Engineer: The target is a bacterial 2'-5' RNA ligase, with this sequence: MRKLLNELRNDLSLICPTHIQRPEEVFFPHITLVPEQSLYGVPWGPRIACISIKLWSRYAGTLEILRLGYEVEQRLYAFSPFSLKLMESSLHLLKDERTRLYKLRLKALLPGRNV

The starting design is a 94-residue minibinder: MSLSFVIEKSEKAMSLLDKAYKKQFGSLKLVEQIKSVLRDMVEKGDIPEKIKNYLRVFIDHLEFPPKSLKRSADYLYASLKKSLEIAKNYAENN

Folding the sequences together gives this model.
């Protein structure tokens, strides 16, 4: 899990600031990586991690969030340190009518060679 | 009867797995057939929930893209085969 999150942070930081833990002071746009649950798997078999990627924007209109969301997806498709399966995505305008959230869920295969 | 069902389905899944492994999981048809058998075992099999949870993990693994399955082919084969043998052995002894 930690290595997966660090590799994702390093790669997505090329798009905009990316955090595993949201810092006290944040600027827009930014990305947060949220593990949705603990690893699940088989002791002698595969372990699967579930992660949400949250892209946050305060640009007036949709241009920034759509452009950055596309860039995130392109990097995830090319991401090679771990096997990923891209799940659902959603775009939200928060109740402040200023902050937009692009949320993408993914699953990752982690090595789990136990004897 | 339900235990005979588990033995039959485990053997069918292992046969499909051997065939799928020879093709490095590149056959979508074989992968879908394996998933179908595993779902039947989870839904209908008279086996412990712990074993059903193992099978659910492999159903999730088999939903990854073909490149991912090929990349992990040896690992997927060995680990799923072991899990199917556990299910079959349970049914044979209970």
């Amino acid at each position: 899990m930690r290595k997966l999150l660090n590799e994702l942070r390093n790669d997505l930081s090329l798009i905009c600031p990316t955090h595993i833990q949201r810092p006290e002071e944040v600027f827009f746009p930014h990305i947060t990586l949220v593990p949705e649950q603990s690893l699940y798997g088989v002791p002698w078999g595969p372990r699967i991690a579930c992660i949400s990627i949250k892209l946050w924007s305060r640009y007036a209109g949709t241009l920034e969030i759509l452009r950055l969301g596309y860039e995130v997806e392109q990097r995830l498709y090319a991401f090679s340190p771990f096997s990923l399966k891209l799940m659902e995505s959603s775009l939200h305008l928060l109740k402040d009518e200023r902050t937009r959230l692009y949320k993408l869920r993914l699953k990752a295969l982690l090595p789990g060679r136990n004897v | 009867m339900s235990l005979s069902f588990v033995i039959e389905k485990s053997e069918k899944a292992m046969s499909l797995l051997d065939k799928a492994y020879k093709k490095q999981f590149g056959s979508l048809k074989l992968v879908e057939q394996i998933k179908s058998v595993l779902r039947d075992m989870v839904e209908k099999g008279d086996i412990p929930e712990k074993i059903k949870n193992y099978l659910r993990v492999f159903i999730d693994h088999l939903e990854f893209p073909p490149k991912s399955l090929k990349r992990s082919a040896d690992y997927l084969y060995a680990s799923l085969k072991k899990s199917l043998e556990i299910a079959k052995n349970y049914a044979e002894n209970n």

Where do they meet?

Analyst: The target offers strand residues I48, L84, K85 and K107 to L110, flanked by loops carrying Y40 to P46, S80 to S83, and P111 to V115. The binder faces them with helices 3 and 4 and the connecting loop. Every structure and binding effect here is predicted by computation, not measured in a laboratory.

Engineer: The first trial is V57A+P65L. In the binder, V57 on helix 3 rests against target G41 and V42, while loop residue P65 grazes target L84. What happens?

Analyst: The pair is predicted to weaken binding, so the start remains the working design. A57 lies against target Y40 and P46, and L65 finds no lasting partner. Losing proline may loosen the loop, but either mutation could be responsible.

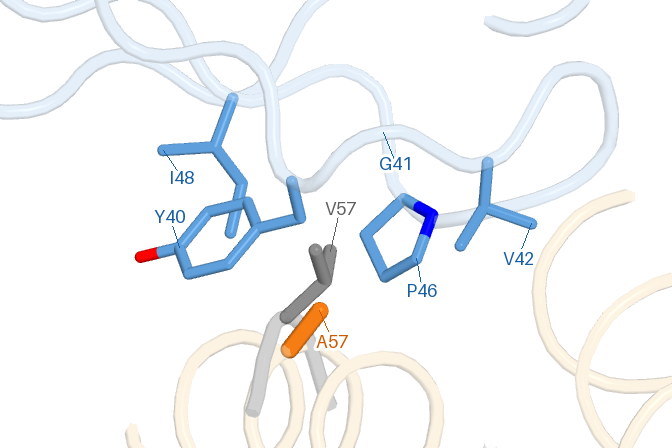
V57A near target Y40, G41, V42 and P46, with the old side chain gray, the new one orange and target residues blue. Dashes in these pictures mark polar contacts in a single prediction; the description keeps to bonds found in a majority of the models.

Engineer: What about Y54H+S72H+Y75E? Y54 on helix 3 covers target V42, P43 and W44. On helix 4, S72 brushes target L109, and Y75 lies on target G45 and P46, hydrogen-bonding to the G45 and G112 backbones.

Analyst: Predicted binding is about the same, and none is kept. H54 retains target V42 and W44, H72 meets L109 and hydrogen-bonds to target S83, and E75 retains P46 and the G112 bond. Gains and losses may cancel.

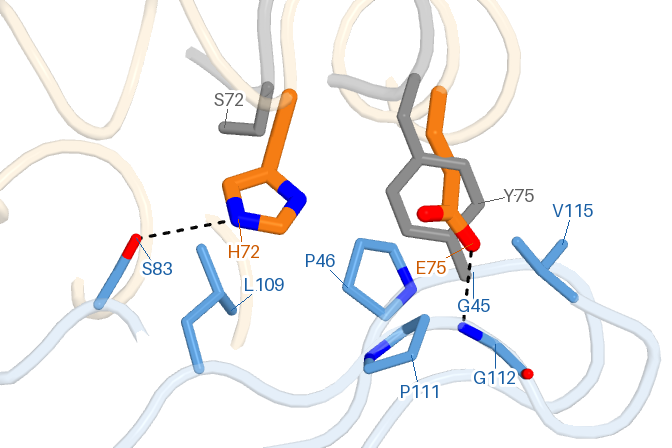
Y75E and S72H beside target P46, S83, L109 and G112.

Engineer: And F64M+Y75F? F64, in the binder's loop, sits across target S83 to K85 and K107 to L109, and Y75 makes those backbone bonds.

Analyst: Predicted binding is essentially unchanged, so the working design stands. Methionine, flexible and nonpolar, covers the same patch. F75 stays on target G45 and P46 without the hydrogen bonds, suggesting that the tyrosine hydroxyl is dispensable.

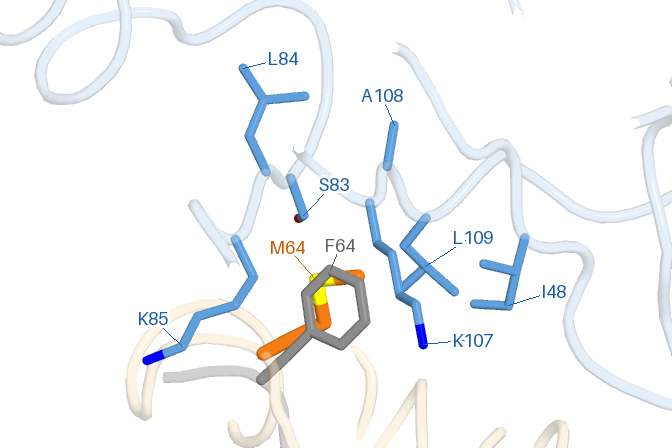
F64M among target S83 to K85 and K107 to L109.

Engineer: Next is V37I+Y75E. V37 on helix 2 has no steady contact with the target, and Y75 lies on target G45 and P46.

Analyst: This is predicted to strengthen binding and becomes the working design. I37 stays off the interface. E75 touches target P46 and bonds to the G112 backbone, while binder R71 gains target F82 and a bond to the P81 backbone. Glutamate may suit the loop's exposed backbone, but it also appeared in a neutral trial, so the credit is uncertain.

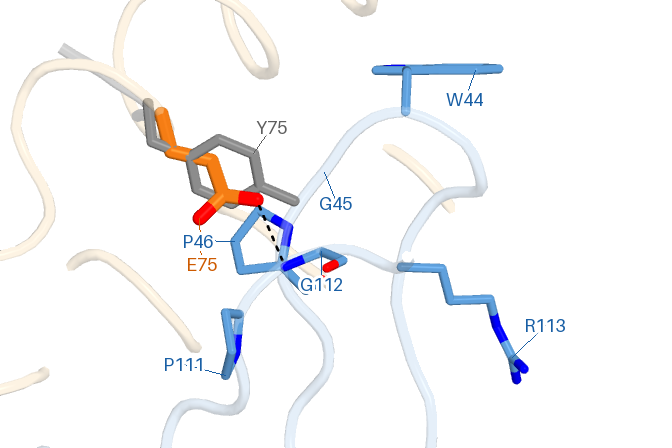
Y75E near target G45, P46, P111 and G112.

Engineer: How does D60F+R71M fare? D60 on helix 3 hydrogen-bonds to target Y40 and forms a salt bridge with K107. R71 on helix 4 bonds to the target's S80 and P81 backbones and leans on F82.

Analyst: It is predicted to weaken binding sharply and is dropped. No reliable bound arrangement emerges. Neither new side chain can reproduce those polar bonds, a plausible cause.

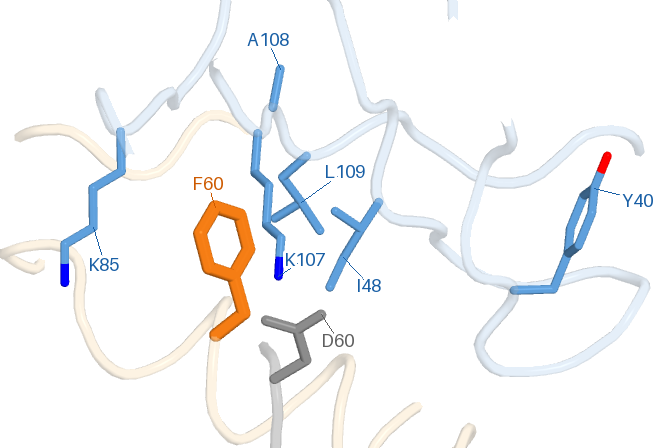
D60F near target Y40, K85 and K107.

Engineer: Then Y54H+S83A. Y54 now touches target V42 and W44, and the binder's own S83, on helix 4, hydrogen-bonds to W44.

Analyst: Together they are predicted to strengthen binding, and both join the working design. H54 keeps the same partners, while A83 only skims target W44. The contacts don't explain the gain, though alanine generally favors a helix more than serine does.

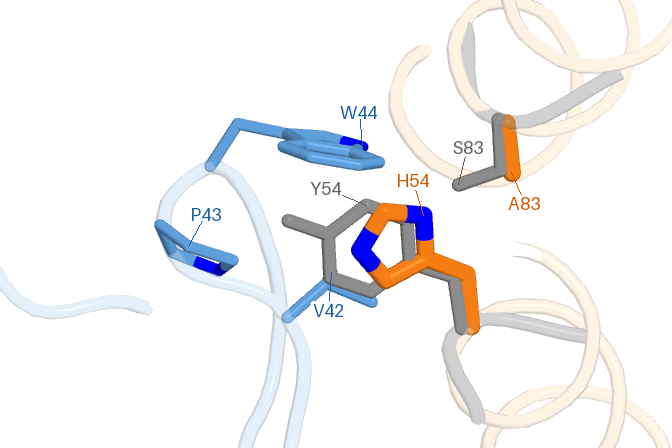
Y54H and S83A around target V42, P43 and W44.

Engineer: What of S72H+I86M? S72 brushes target L109, and I86 on helix 4 rests on target W44.

Analyst: The mutations are predicted to weaken binding and are discarded. H72 reaches target L109 and bonds to target S83, and M86 still meets W44. Flexible methionine may support the tryptophan less well, but its effect isn't isolated.

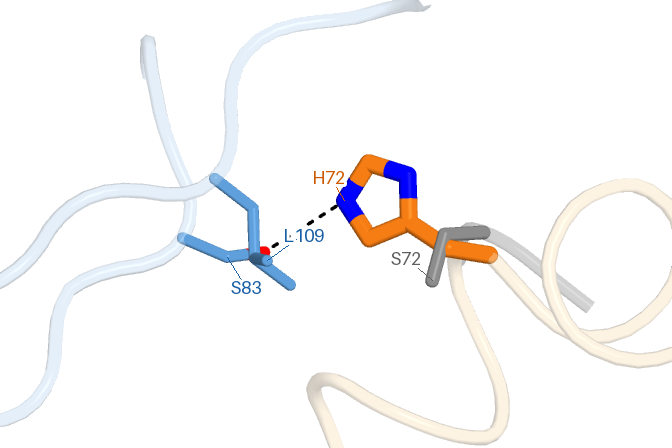
S72H beside target S83 and L109.

Engineer: Now H61I+P65D. H61 on helix 3 contacts target P46 and L109, and P65 grazes target L84.

Analyst: This is predicted to weaken binding greatly, leaving the working design as it is. The binder can't be placed with confidence. Both trials replacing P65 have lost ground, so proline's rigidity may matter.

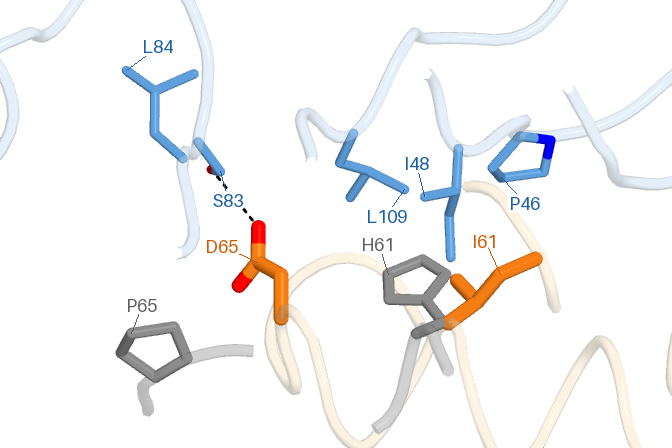
H61I and P65D near target P46, I48, L84 and L109.

Engineer: And Q33E+P65D+S72H? Q33 on helix 2 has no regular target partner, while P65 and S72 lightly touch target L84 and L109, respectively.

Analyst: The combination is predicted to weaken binding severely and is set aside, again without a dependable complex. P65D is the shared suspect. Proline may shape the loop that presents binder F64, despite making little contact itself.

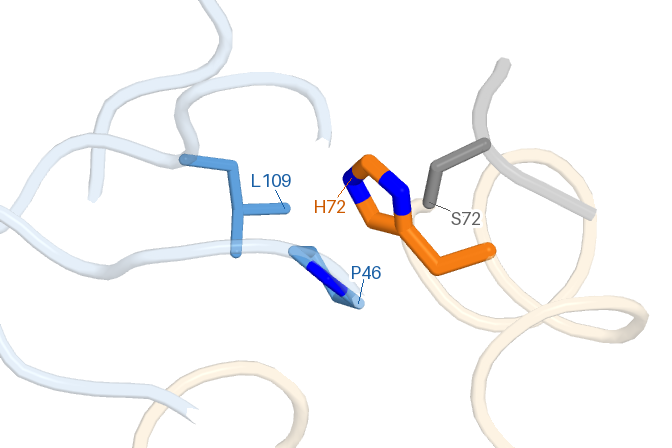
S72H near target P46 and L109, with the variant overlaid on the working design's pose.

Engineer: Consider E63N+S68K+E75M. E63 on helix 3 lies against target K85. S68 on helix 4 skims target S83 and L109. E75 touches target P46 and P111 and bonds to the G112 backbone.

Analyst: It is predicted to weaken binding substantially, so nothing carries forward. N63 still meets target K85, adding a backbone bond, and K68 touches target S83. M75 retains only P46. Removing acids and adding lysine probably suits this lysine-bearing surface poorly.

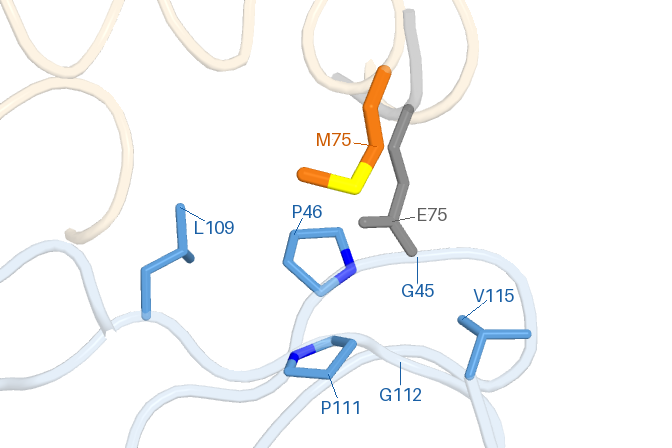
E75M beside target P46, P111 and G112.

Engineer: What about E63I+E75D, starting from those same glutamate contacts?

Analyst: That pair is predicted to weaken binding heavily and is rejected. No trustworthy pose appears. Aspartate keeps the charge but may be too short to reach target G112, and isoleucine removes a charge beside target K85.

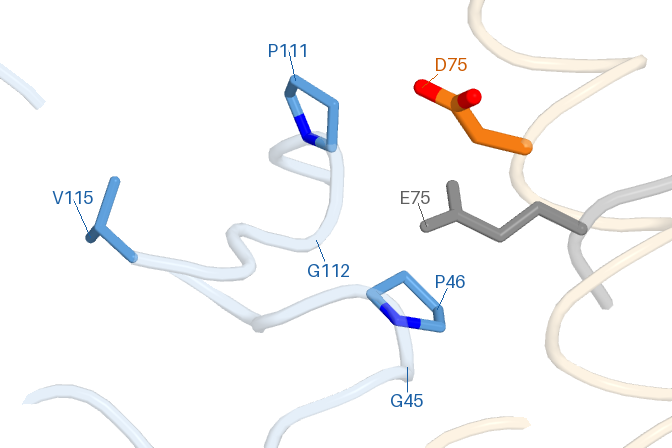
E75D near target P46, P111 and G112.

Engineer: Next comes F64Y+R71G. F64 spans the target's strands, and R71 holds the target's S80 to F82 loop.

Analyst: These are predicted to weaken binding markedly, and neither is kept. Y64 loses target A108 and L109, and G71 makes no steady contact. The added hydroxyl may fit poorly, while glycine gives up arginine's bonds and can destabilize a helix.

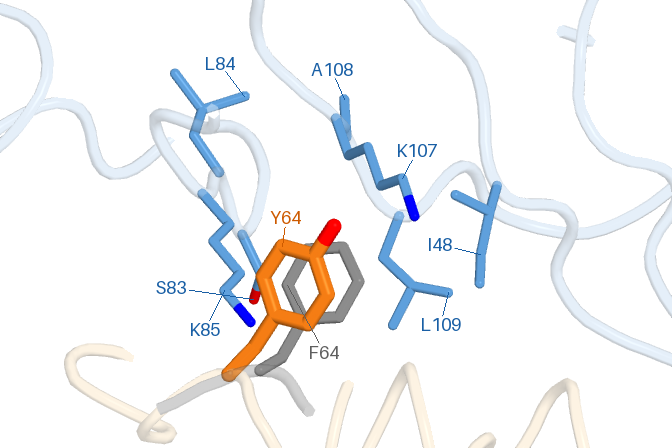
F64Y among target L84, K85, K107, A108 and L109.

Engineer: And K82G+A83I? On helix 4, K82 lies along target W44, which A83 just brushes.

Analyst: They are predicted to weaken binding by a wide margin and are dropped. G82 loses contact, I83 meets target V42, and binder S79 loses its backbone bond to W44. Glycine and a bulkier neighbor probably disturb the tryptophan's seat.

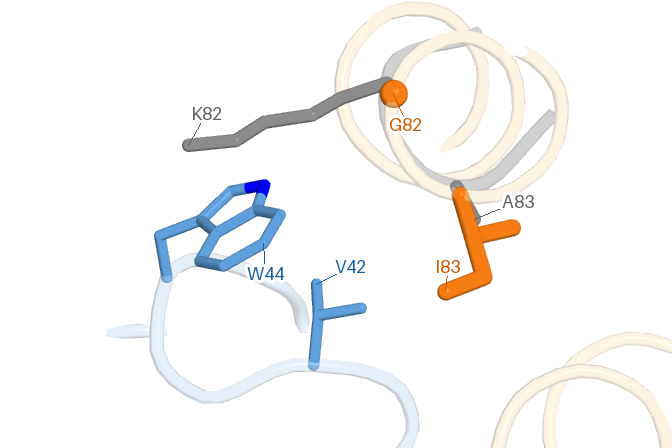
A83I and K82G near target V42 and W44.

Engineer: How about F64W+K82F, with F64 on the target's strands and K82 on target W44?

Analyst: This is predicted to weaken binding drastically, so the working design stays. No convincing complex forms. Tryptophan may be too large for a spot that accepts phenylalanine or methionine, though K82F could also be responsible.

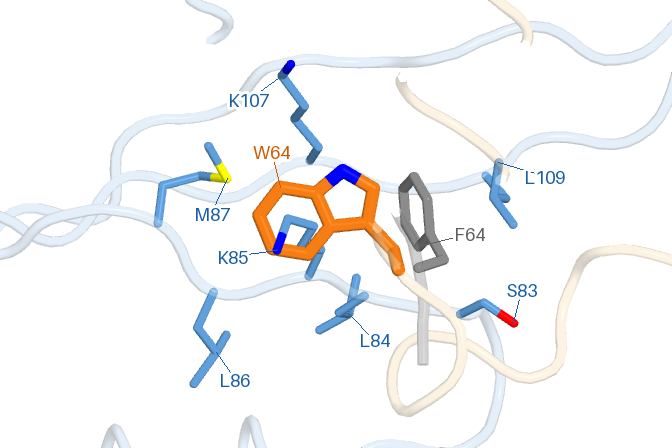
F64W near target L84, K85, K107 and L109, with the variant overlaid on the working design's pose.

Engineer: Then V57D+H61I+S72H. V57 now touches target Y40, G41 and V42, H61 contacts target P46 and L109, and S72 brushes L109.

Analyst: The trio is predicted to strengthen binding and becomes the working design. D57 touches only target G41. I61 adds target I48 to P46 and L109, and H72 spreads over target L109, L110 and P111. Binder F64 also reaches I48, although D60 loses its salt bridge to target K107. Fuller coverage of the nonpolar patch probably helps, but no mutation earns sole credit. The result also points to P65D as the problem in the earlier H61I trial.

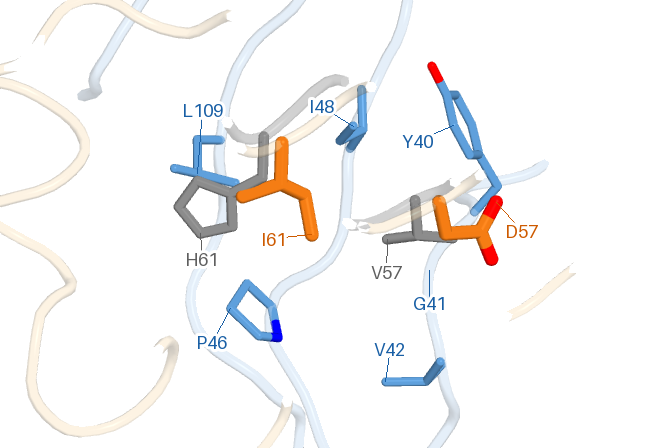
V57D and H61I near target G41, P46, I48 and L109.

Engineer: What does I61F+S68N+E75T do? I61 sits on target P46, I48 and L109, and S68 skims target S83 and L109. E75 now touches target G45, P46, P111 and V115 and bonds to G112.

Analyst: It is predicted to weaken binding greatly and isn't adopted. The binder's placement becomes uncertain. Phenylalanine may crowd the patch, and threonine lacks glutamate's reach.

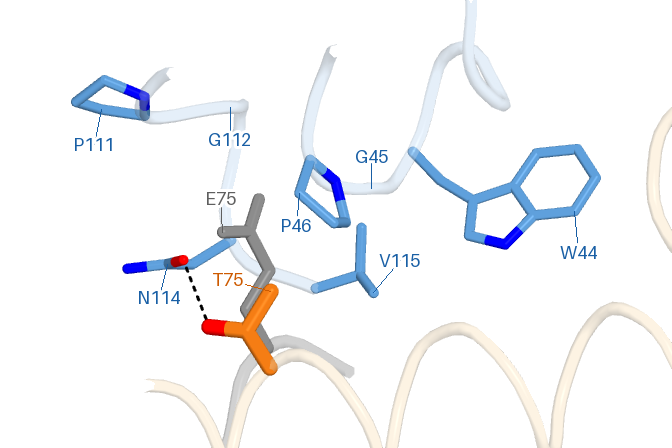
E75T near target G45, P46, P111, G112 and V115.

Engineer: And D60M+H72I+S79L? D60 bonds to target Y40, and H72 covers target L109 to P111. S79 on helix 4 touches target W44, with a backbone hydrogen bond.

Analyst: These are predicted to weaken binding sharply and are discarded. No credible pose results. Methionine can't replace aspartate's bond, and leucine may crowd target W44, though the effects can't be separated.

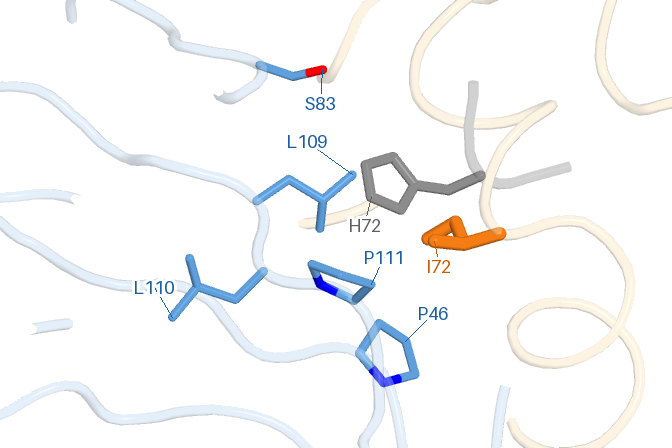
H72I near target L109, L110 and P111.

Engineer: Which design is best overall?

Analyst: The one carrying V37I+Y54H+V57D+H61I+S72H+Y75E+S83A. It is predicted to bind far more strongly than the start, with a confidently modelled interface.

Its sequence is: MSLSFVIEKSEKAMSLLDKAYKKQFGSLKLVEQIKSILRDMVEKGDIPEKIKNHLRDFIDILEFPPKSLKRHADELYASLKKALEIAKNYAENN

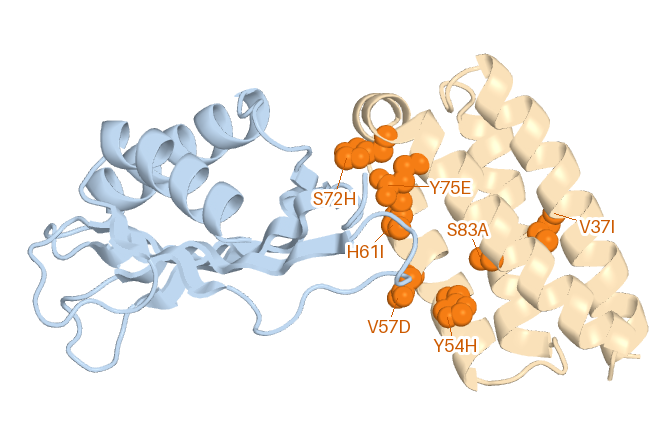
The final complex, with the target pale blue, the binder pale orange and side chains that differ from the start as orange spheres.

Engineer: So what does this target want from a binder?

Analyst: The predictions favor a nonpolar center, with binder I61 and F64 covering target I48 and L109, and H72 extending over L110 and P111. Polar groups surround it: binder D60 bonds to target Y40, E63 pairs with target K85, R71 holds the target's S80 and P81 backbones, and E75 reaches target G112. Target W44 sits among binder H54, S79, K82 and I86, with a small residue at 83.

Because mutations came in groups, the cautions are inferences. The predictions favor keeping binder P65, and avoiding larger rings at 61 and 64, shorter side chains at 75, glycine in helix 4, and nonpolar replacements for D60 or R71.